Engineer: The target is cytidine deaminase: MKEKLTSLIKNSYAPYSNVHFACIVETKSGNFYSGVNVENASYGATICAERNAINSAICAGEREFSALYLMTDLDSIAYPCNLCKQTMLEFFDDKVLFNIMNTKGDMEVLSFKEVMTKIFSKGDLM

The starting antibody Fv, with heavy (HC) and light (LC) chains each numbered sequentially, is: VH: QVQLVQSGAEVKKPGASVKVSCKGSGYTSTEEADHWVRQAPGQRLEWIGEILLQIGEIKYNQKFKGRVTLTVDISASTAYMELSSLRSEDTAVYYCARVYVIDDKLNEIWGQGTLVTVSS VL: DVVMTQSPLSLPVTPGEPASISCRSSQSVLFGPAISFLNWYLQKPGQSPQLLIYGVRNRFSGVPDRFSGSGSGTDFTLKISRVEAEDVGVYYCMQLTESPSTFGQGTKVEIK

Predicted complex (target, then binder):
């Protein structure tokens, strides 16, 4: 999974922030769906990697998820944003495991419940 | 495109309008936006608004509500900012800046500035 | 509107010494979990502003590596590791995450 994310993150479109994310979701049916962040000149039209991956699974007819894998190129681990958390609330149950990592070798494994309690920390950014 | 060239300095009376032009060598991508910024003497930079060039989406600073109009003439490679009902506090240097992406990299270029003086 | 507050407003420096400029926002300027559209500009005397740093930490093309940016959420910093005479001018932070985009008051860097 880490190798797939490392290749995938290169397709991220983030000229405005230069912060790149790649995400893969695993469905309960055993399928995998990918997403990268896609920024826009109108910043509100930006779509995060997690939402792109989830939407790809939904587009394929999936509804139930078992795991999420998220990679960033930041020096610290970055947790899902509130918009992505709200999207996950629509489809995820508490059994979904989150594998959150960066390109620098840092990694955390969290339950969905644990992710929902995380607040983005100022000290985790460069 | 290498430079933005703005129209020359203007002197206006209160209540008049001014239209500042900002000409580049051409628009090269779908991700281009023109920003307009002003600077009154001795003051900080102040954002006036932006226009997304291909679809014409505009955002204005609410401070200028009803007084500012941003437009673009794609065929002439020129953006315009028009400010109406001028007041003495509108005396400033007005800048345009163009943000665009080539090869997935952000680029930004500025015009030289246009001094607009509002006095009786 | 998001108010950007710079500190200090005046920064006399000796060439070769480091300099640090703080920029603080009145509310979080996060776009998503880890992204802030926060830029730094230098306006040299008699010139247009020039972009130094975009997206908090990214040096714009042609900007010397003595310039660096850092920070998150509401607190941002521009550092110059060794100030040179050509670095004099007024430095502005600008947030572009929330409309309207807003600038700090400026920090005048000058040789003492």
């Amino acid at each position: 999974m880490k190798e797939k994310l490392t290749s995938l993150i290169k397709n991220s479109y983030a000229p405005y922030s230069n912060v790149h994310f790649a995400c893969i979701v695993e469905t309960k049916s055993g399928n995998f769906y990918s997403g990268v962040n896609v920024e826009n000149a109108s910043y509100g039209a930006t779509i995060c990697a997690e939402r792109n991956a989830i939407n790809s699974a939904i587009c394929a007819g999936e509804r139930e998820f078992s795991a999420l894998y998220l990679m960033t190129d930041l020096d610290s681990i970055a947790y899902p944003c509130n918009l992505c958390k709200q999207t996950m609330l629509e489809f995820f149950d508490d059994k979904v495991l989150f594998n959150i990592m960066n390109t620098k070798g840092d990694m955390e494994v969290l339950s969905f419940k644990e992710v929902m309690t995380k607040i983005f920390s100022k000290g985790d950014l460069m | 495109q290498v430079q933005l060239v703005q129209s020359g300095a203007e002197v206006k009376k209160p209540g008049a309008s001014v239209k500042v032009s900002c000409k580049g060598s051409g628009y090269t991508s779908t991700e281009e936006a023109d920003h307009w910024v002003r600077q009154a003497p001795g003051q900080r930079l102040e954002w006036i608004g932006e226009i997304l060039l291909q679809i014409g989406e505009i955002k204005y600073n609410q401070k200028f509500k009803g007084r500012v109009t941003l437009t673009v003439d794609i065929s002439a490679s020129t953006a315009y900012m028009e400010l109406s009902s001028l007041r003495s506090e509108d005396t400033a240097v007005y800048y345009c800046a163009r943000v665009y992406v080539i090869d997935d990299k952000l680029n930004e270029i500025w015009g030289q500035g246009t001094l607009v003086t509002v006095s009786s | 509107d998001v108010v950007m507050t710079q500190s200090p407003l005046s920064l006399p420096v000796t060439p070769g010494e480091p300099a640090s400029i703080s920029c603080r926002s009145s509310q979080s300027v996060l776009f998503g979990p880890a992204i802030s559209f926060l830029n730094w500009y230098l306006q040299k005397p008699g010139q247009s502003p020039q972009l130094l740093i975009y997206g908090v930490r990214n040096r714009f093309s042609g900007v010397p590596d003595r310039f660096s940016g850092s920070g998150s959420g509401t607190d941002f910093t521009l550092k110059i590791s060794r100030v040179e005479a050509e670095d004099v001018g007024v430095y502005y932070c600008m947030q572009l995450t929330e409309s309207p985009s807003t600038f700090g008051q400026g920090t005048k860097v000058e040789i003492k």

Every structure and binding effect here is computed rather than measured.

Is my colleague right that LC A34G should bind more poorly than the start?

Analyst: No, it is predicted to bind more strongly and becomes the baseline. In CDR-L1, alanine grazes target L74 and A78, while glycine grazes V19 and L74. LC F31 also loses target T46. These contacts don't explain the gain, though glycine may let the loop settle more comfortably.

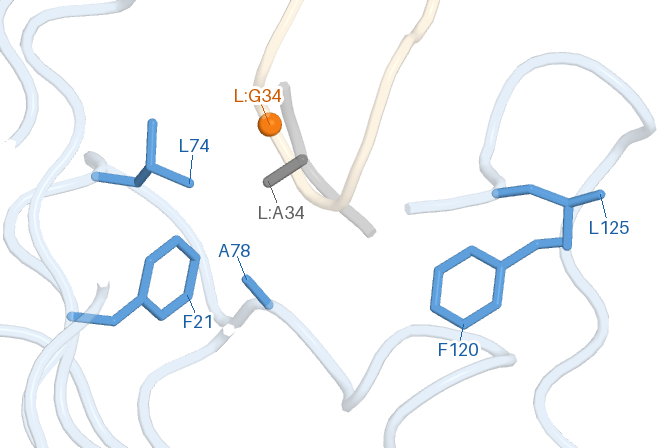
LC A34G near target L74 and A78, with the old side chain gray, the new one orange and target residues blue. Here and below, any dashes link polar atoms that lie close in one sampled model; the discussion ignores those that don't recur across predictions.

Engineer: Are HC E31V and LC G32H tolerated without loss of predicted affinity?

Analyst: Yes, modelled affinity even improves, so both carry forward. HC position 31, in CDR-H1, has no lasting target contact either way. In CDR-L1, histidine reaches target F21, C48 and C81, where glycine held nothing. Filling that space plausibly helps, but neither mutation is tested alone.

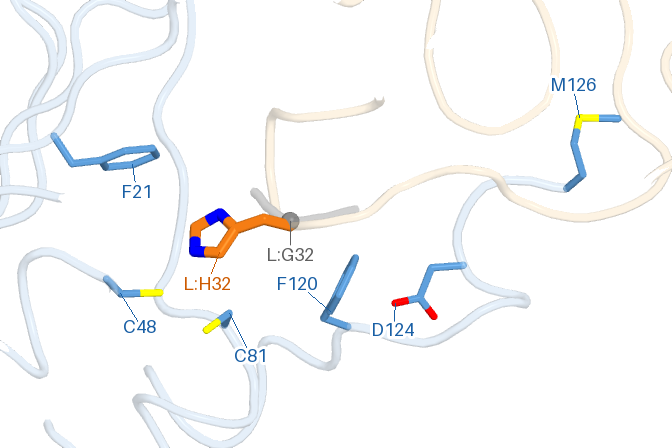
LC G32H with target F21, C48 and C81.

Engineer: True or false: relative to the baseline, LC H32W with LC Y54S would favor binding.

Analyst: False; predicted binding falls sharply, and the baseline stands. Tryptophan trades target F21, C48 and C81 for T46, perhaps because it is too bulky for histidine's niche. In the framework, serine gives up tyrosine's faint contacts with target P15, Y16 and N18. Either loss could matter.

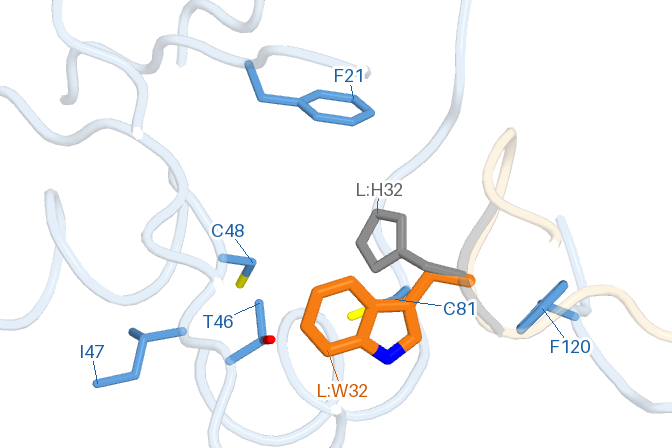
LC H32W with target F21, T46, C48 and C81.

Engineer: Is HC E32F with HC A33K likely to strengthen binding?

Analyst: Yes, that is the prediction, and this CDR-H1 pair joins the baseline. Lysine hydrogen-bonds to the backbone of target A41, where alanine had no stable contact. Phenylalanine drops glutamate's light touch on target Y16 and A41, and LC H32 loses target F21. The new bond may outweigh those losses, although its effect isn't isolated.

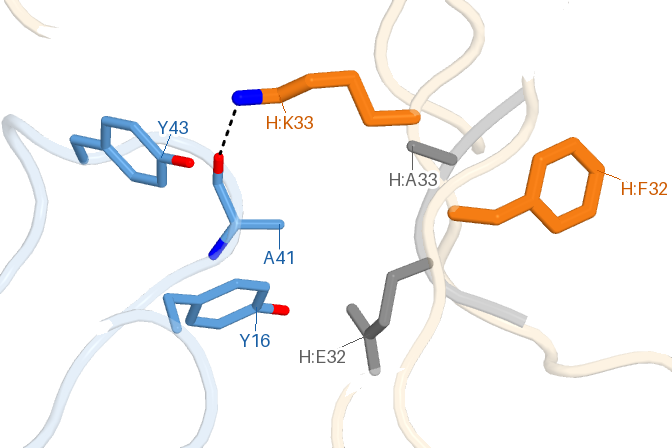
HC E32F and A33K with target Y16, A41 and Y43.

Engineer: Do LC F31M and F37I make the antibody stick better in the model?

Analyst: No, they make predicted binding worse and are left out. Both CDR-L1 positions still meet target Y43, and isoleucine keeps S17 but loses Y16. LC L30 also loses target F120. Aromatic rings probably suit these tyrosines better than aliphatic chains do.

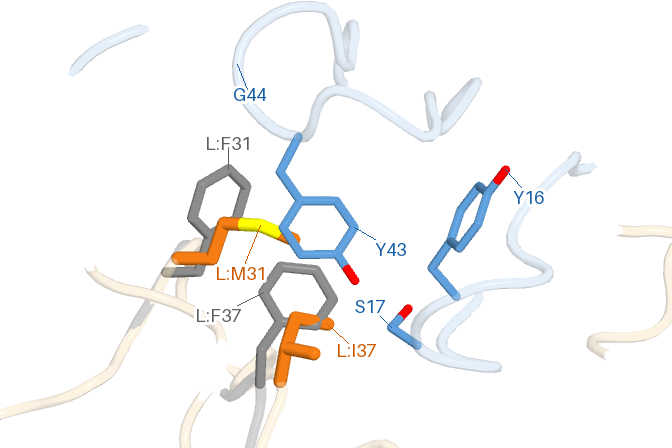
LC F31M and F37I with target Y16, S17 and Y43.

Engineer: My colleague expects LC P33A with LC I35F to bind more poorly than the baseline. Is that so?

Analyst: Yes, far more poorly by prediction. Within CDR-L1, proline rests against target Y79, C81 and F120, whereas alanine keeps only F120. Phenylalanine retains isoleucine's contacts with target S17 and V19, but LC F37 loses S17. Removing the proline ring and crowding a neighbor could both contribute.

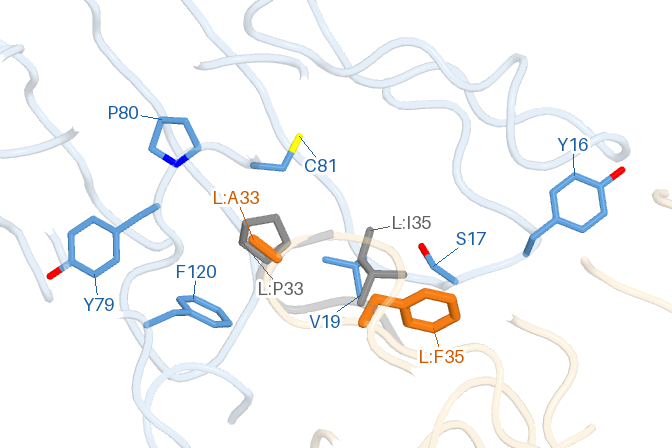
LC P33A and I35F with target S17, V19, Y79, C81 and F120.

Engineer: Can the baseline take HC L52H and LC F31D without losing modelled affinity?

Analyst: No, much of the predicted affinity is lost. In CDR-H2, histidine keeps leucine's contact with target A41 but not S42. Aspartate abandons target Y43, and a charged group is probably a poor substitute for a ring there. The antibody also shifts, with LC L30 and P33 both leaving target F120.

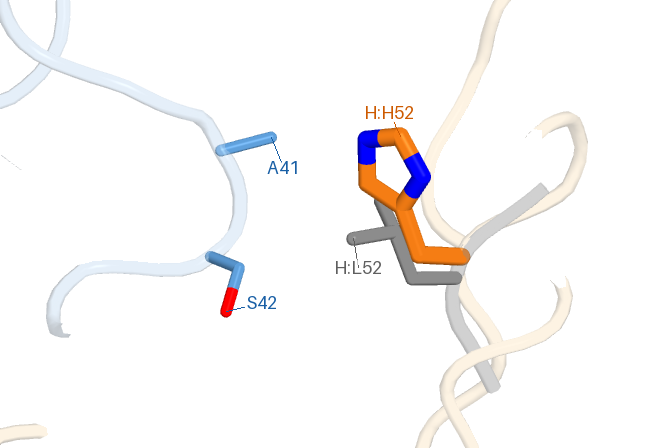
HC L52H with target A41 and S42.

Engineer: True or false: HC E57H with LC F37A would favor binding.

Analyst: False; the pair strongly disfavors computed binding. Histidine removes a CDR-H2 hydrogen bond to target S42, while alanine loses target Y16 and S17, keeping only Y43. HC L52 also comes away from target A41 and S42, and LC L30 from target F120. With losses on both chains, neither mutation can take all the blame.

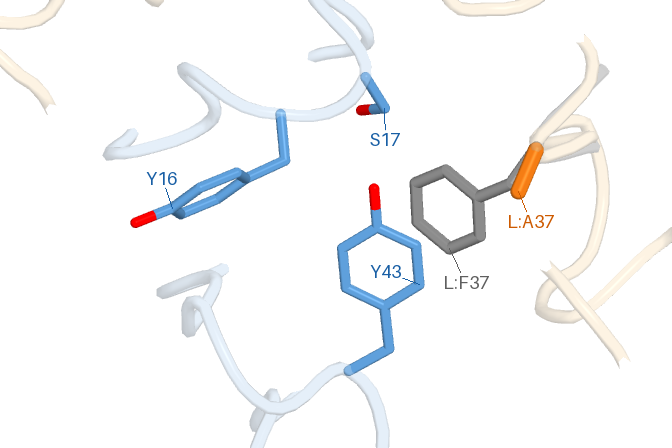
LC F37A with target Y16, S17 and Y43.

Engineer: Are LC P33L and L96F likely to strengthen binding?

Analyst: No, they are expected to weaken it greatly. Leucine keeps target C81 but exchanges Y79 and F120 for F21 and P80, and LC L30 loses F120 too. In CDR-L3, phenylalanine firms up a marginal contact with target Y43. The new contacts may not make up for proline's shape and backbone restraint.

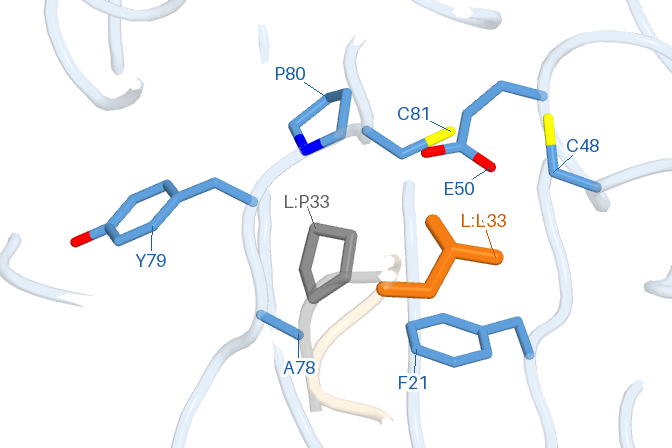
LC P33L with target F21, Y79, P80 and C81.

Engineer: Does LC F31L alone give a better predicted grip on the target?

Analyst: No, modelled binding gets worse. Leucine lies against target Y43 just as phenylalanine does, so the partner is unchanged. Because this mutation stands alone, it suggests that hydrophobicity is not enough and the broad, flat ring fits the tyrosine better.

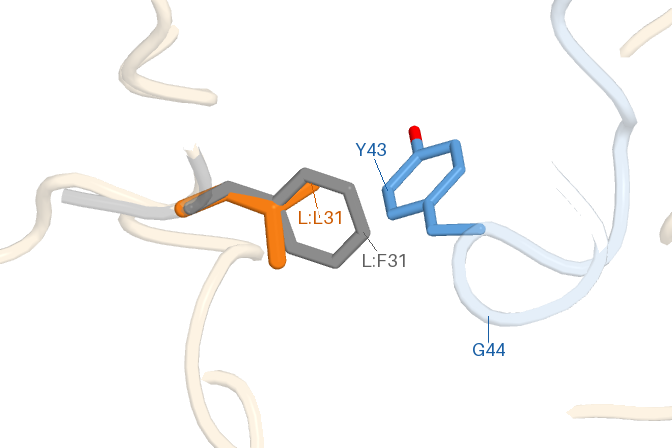
LC F31L with target Y43 and G44.

Engineer: Would LC F31N with LC P33S bind more poorly, as my colleague thinks?

Analyst: Yes, the predicted drop is large. Asparagine loses target Y43, and serine only skims T46, C48 and C81 in place of proline's hold on Y79, C81 and F120. The antibody repositions, with LC H32 moving from target C81 to L83. Small polar residues seem ill suited to these largely nonpolar surfaces.

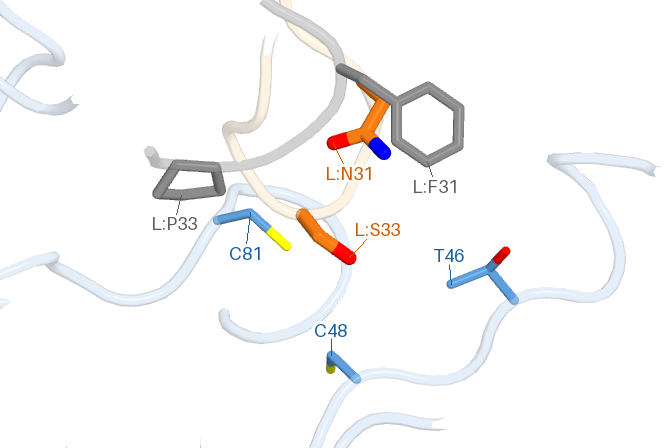
LC F31N and P33S with target T46, C48 and C81, the old binder overlaid on the new pose.

Engineer: Is HC E57Q tolerated without loss of computed affinity?

Analyst: Yes, predicted affinity is about unchanged, and the baseline keeps glutamate. Both side chains hydrogen-bond to target S42. A serine hydroxyl can pair with either an amide or a carboxylate, so the negative charge appears dispensable.

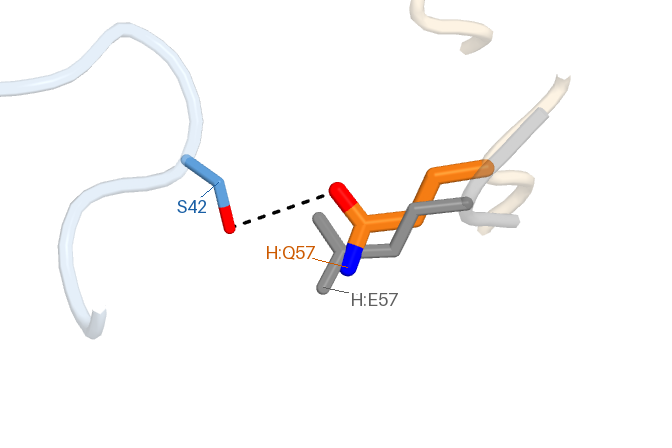
HC E57Q with target S42.

Engineer: True or false: LC F37T with LC L96V would favor binding.

Analyst: False; modelled binding is far weaker. Threonine keeps target Y43 but loses Y16 and S17, while valine, like leucine, only brushes Y43. HC K33 gains packing against target A41 and LC H32 regains target F21, apparently too little to offset the missing ring.

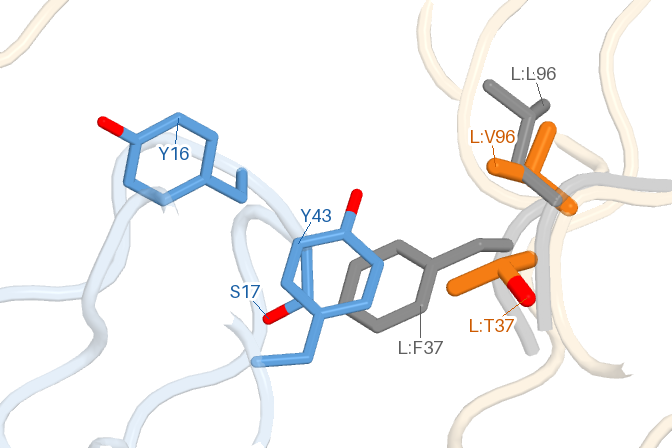
LC F37T and L96V with target Y16, S17 and Y43.

Engineer: Is HC F32E with LC H32I likely to strengthen binding?

Analyst: Yes, predicted binding improves, making this the baseline. HC position 32 returns to glutamate, with no persistent target contact before or after. Isoleucine meets target C81 as histidine did, while HC L52 loses target S42 and LC L30 loses target F120. A nonpolar side chain may suit the cysteine better, but the contacts don't account for the gain.

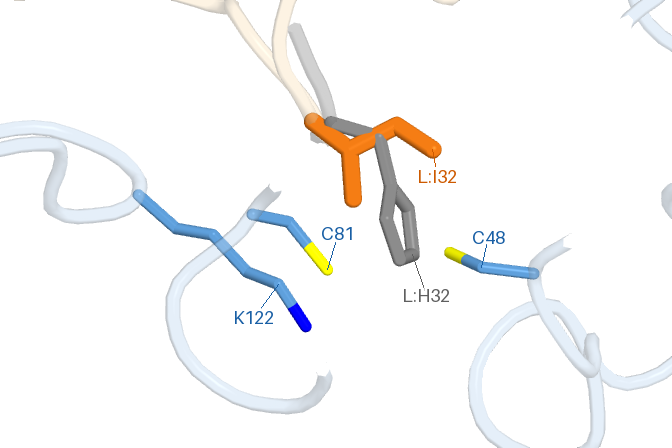
LC H32I with target C48, C81 and K122.

Engineer: Does LC F37L make this baseline stick better in the model?

Analyst: No, it makes predicted binding much worse. Leucine holds target Y43 but loses Y16 and S17, even as HC L52 recovers target S42. This single mutation is the clearest sign that phenylalanine matters here, probably because it spans all three residues.

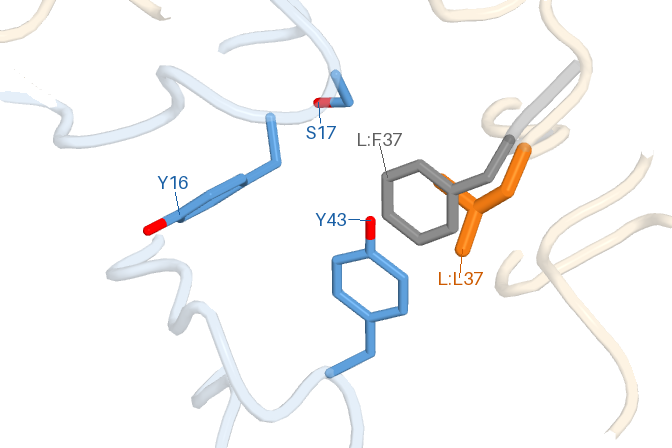
LC F37L with target Y16, S17 and Y43.

Engineer: My colleague expects poorer binding from HC D104I with LC G34I. Do the predictions agree?

Analyst: Yes, computed binding is far poorer. In CDR-H3, isoleucine keeps aspartate's contact with target Y13. The LC isoleucine presses on target L74 and A78, where glycine only grazed V19 and L74. The antibody shifts and LC P33 loses target Y79, so added bulk may displace CDR-L1, though the HC mutation could also contribute.

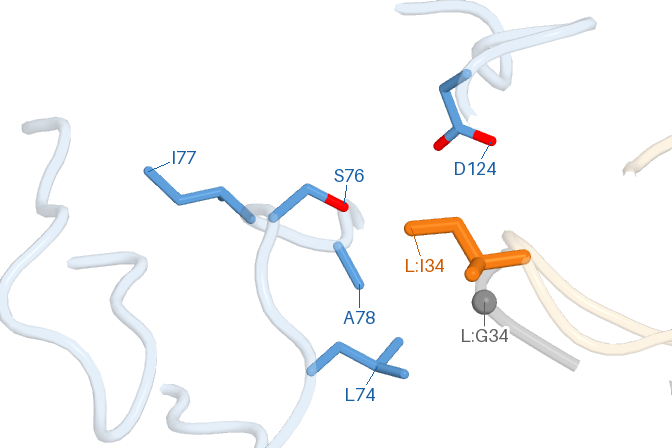
LC G34I with target L74 and A78.

Engineer: Which design comes out best overall?

Analyst: The one carrying HC E31V and A33K with LC G32I and A34G. It is predicted to bind far better than the start, with a confidently modelled interface: VH: QVQLVQSGAEVKKPGASVKVSCKGSGYTSTVEKDHWVRQAPGQRLEWIGEILLQIGEIKYNQKFKGRVTLTVDISASTAYMELSSLRSEDTAVYYCARVYVIDDKLNEIWGQGTLVTVSS VL: DVVMTQSPLSLPVTPGEPASISCRSSQSVLFIPGISFLNWYLQKPGQSPQLLIYGVRNRFSGVPDRFSGSGSGTDFTLKISRVEAEDVGVYYCMQLTESPSTFGQGTKVEIK

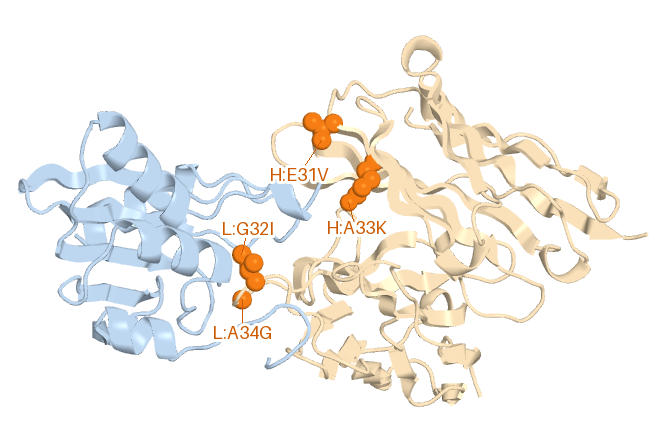
The final complex, with the target pale blue, the binder pale orange and side chains that differ from the start as orange spheres.

Engineer: What does this target want from a binder?

Analyst: The predictions favor a closely fitted, largely hydrophobic CDR-L1. That means aromatic rings at LC F31, against target Y43, and LC F37, across target Y16, S17 and Y43. It also means LC P33 against target Y79, C81 and F120, a medium-sized side chain such as isoleucine at LC 32 beside target C81, and glycine at LC 34.

On the other chain, the favored design has HC K33 donating a hydrogen bond to the backbone of target A41, with HC L52 packed alongside. Glutamate and glutamine serve about equally at HC 57. Further contacts are present, though their side-chain needs aren't isolated: HC V101, D104 and L106 cover target Y13, P15 and Y16, LC I35 meets target S17 and V19, and LC N58 hydrogen-bonds to target N18 and the S17 backbone.

The predictions argue against replacing either LC phenylalanine, even with leucine. On the less direct evidence of paired mutations, they also disfavor removing LC P33, placing tryptophan at LC 32 or putting a bulky residue at LC 34.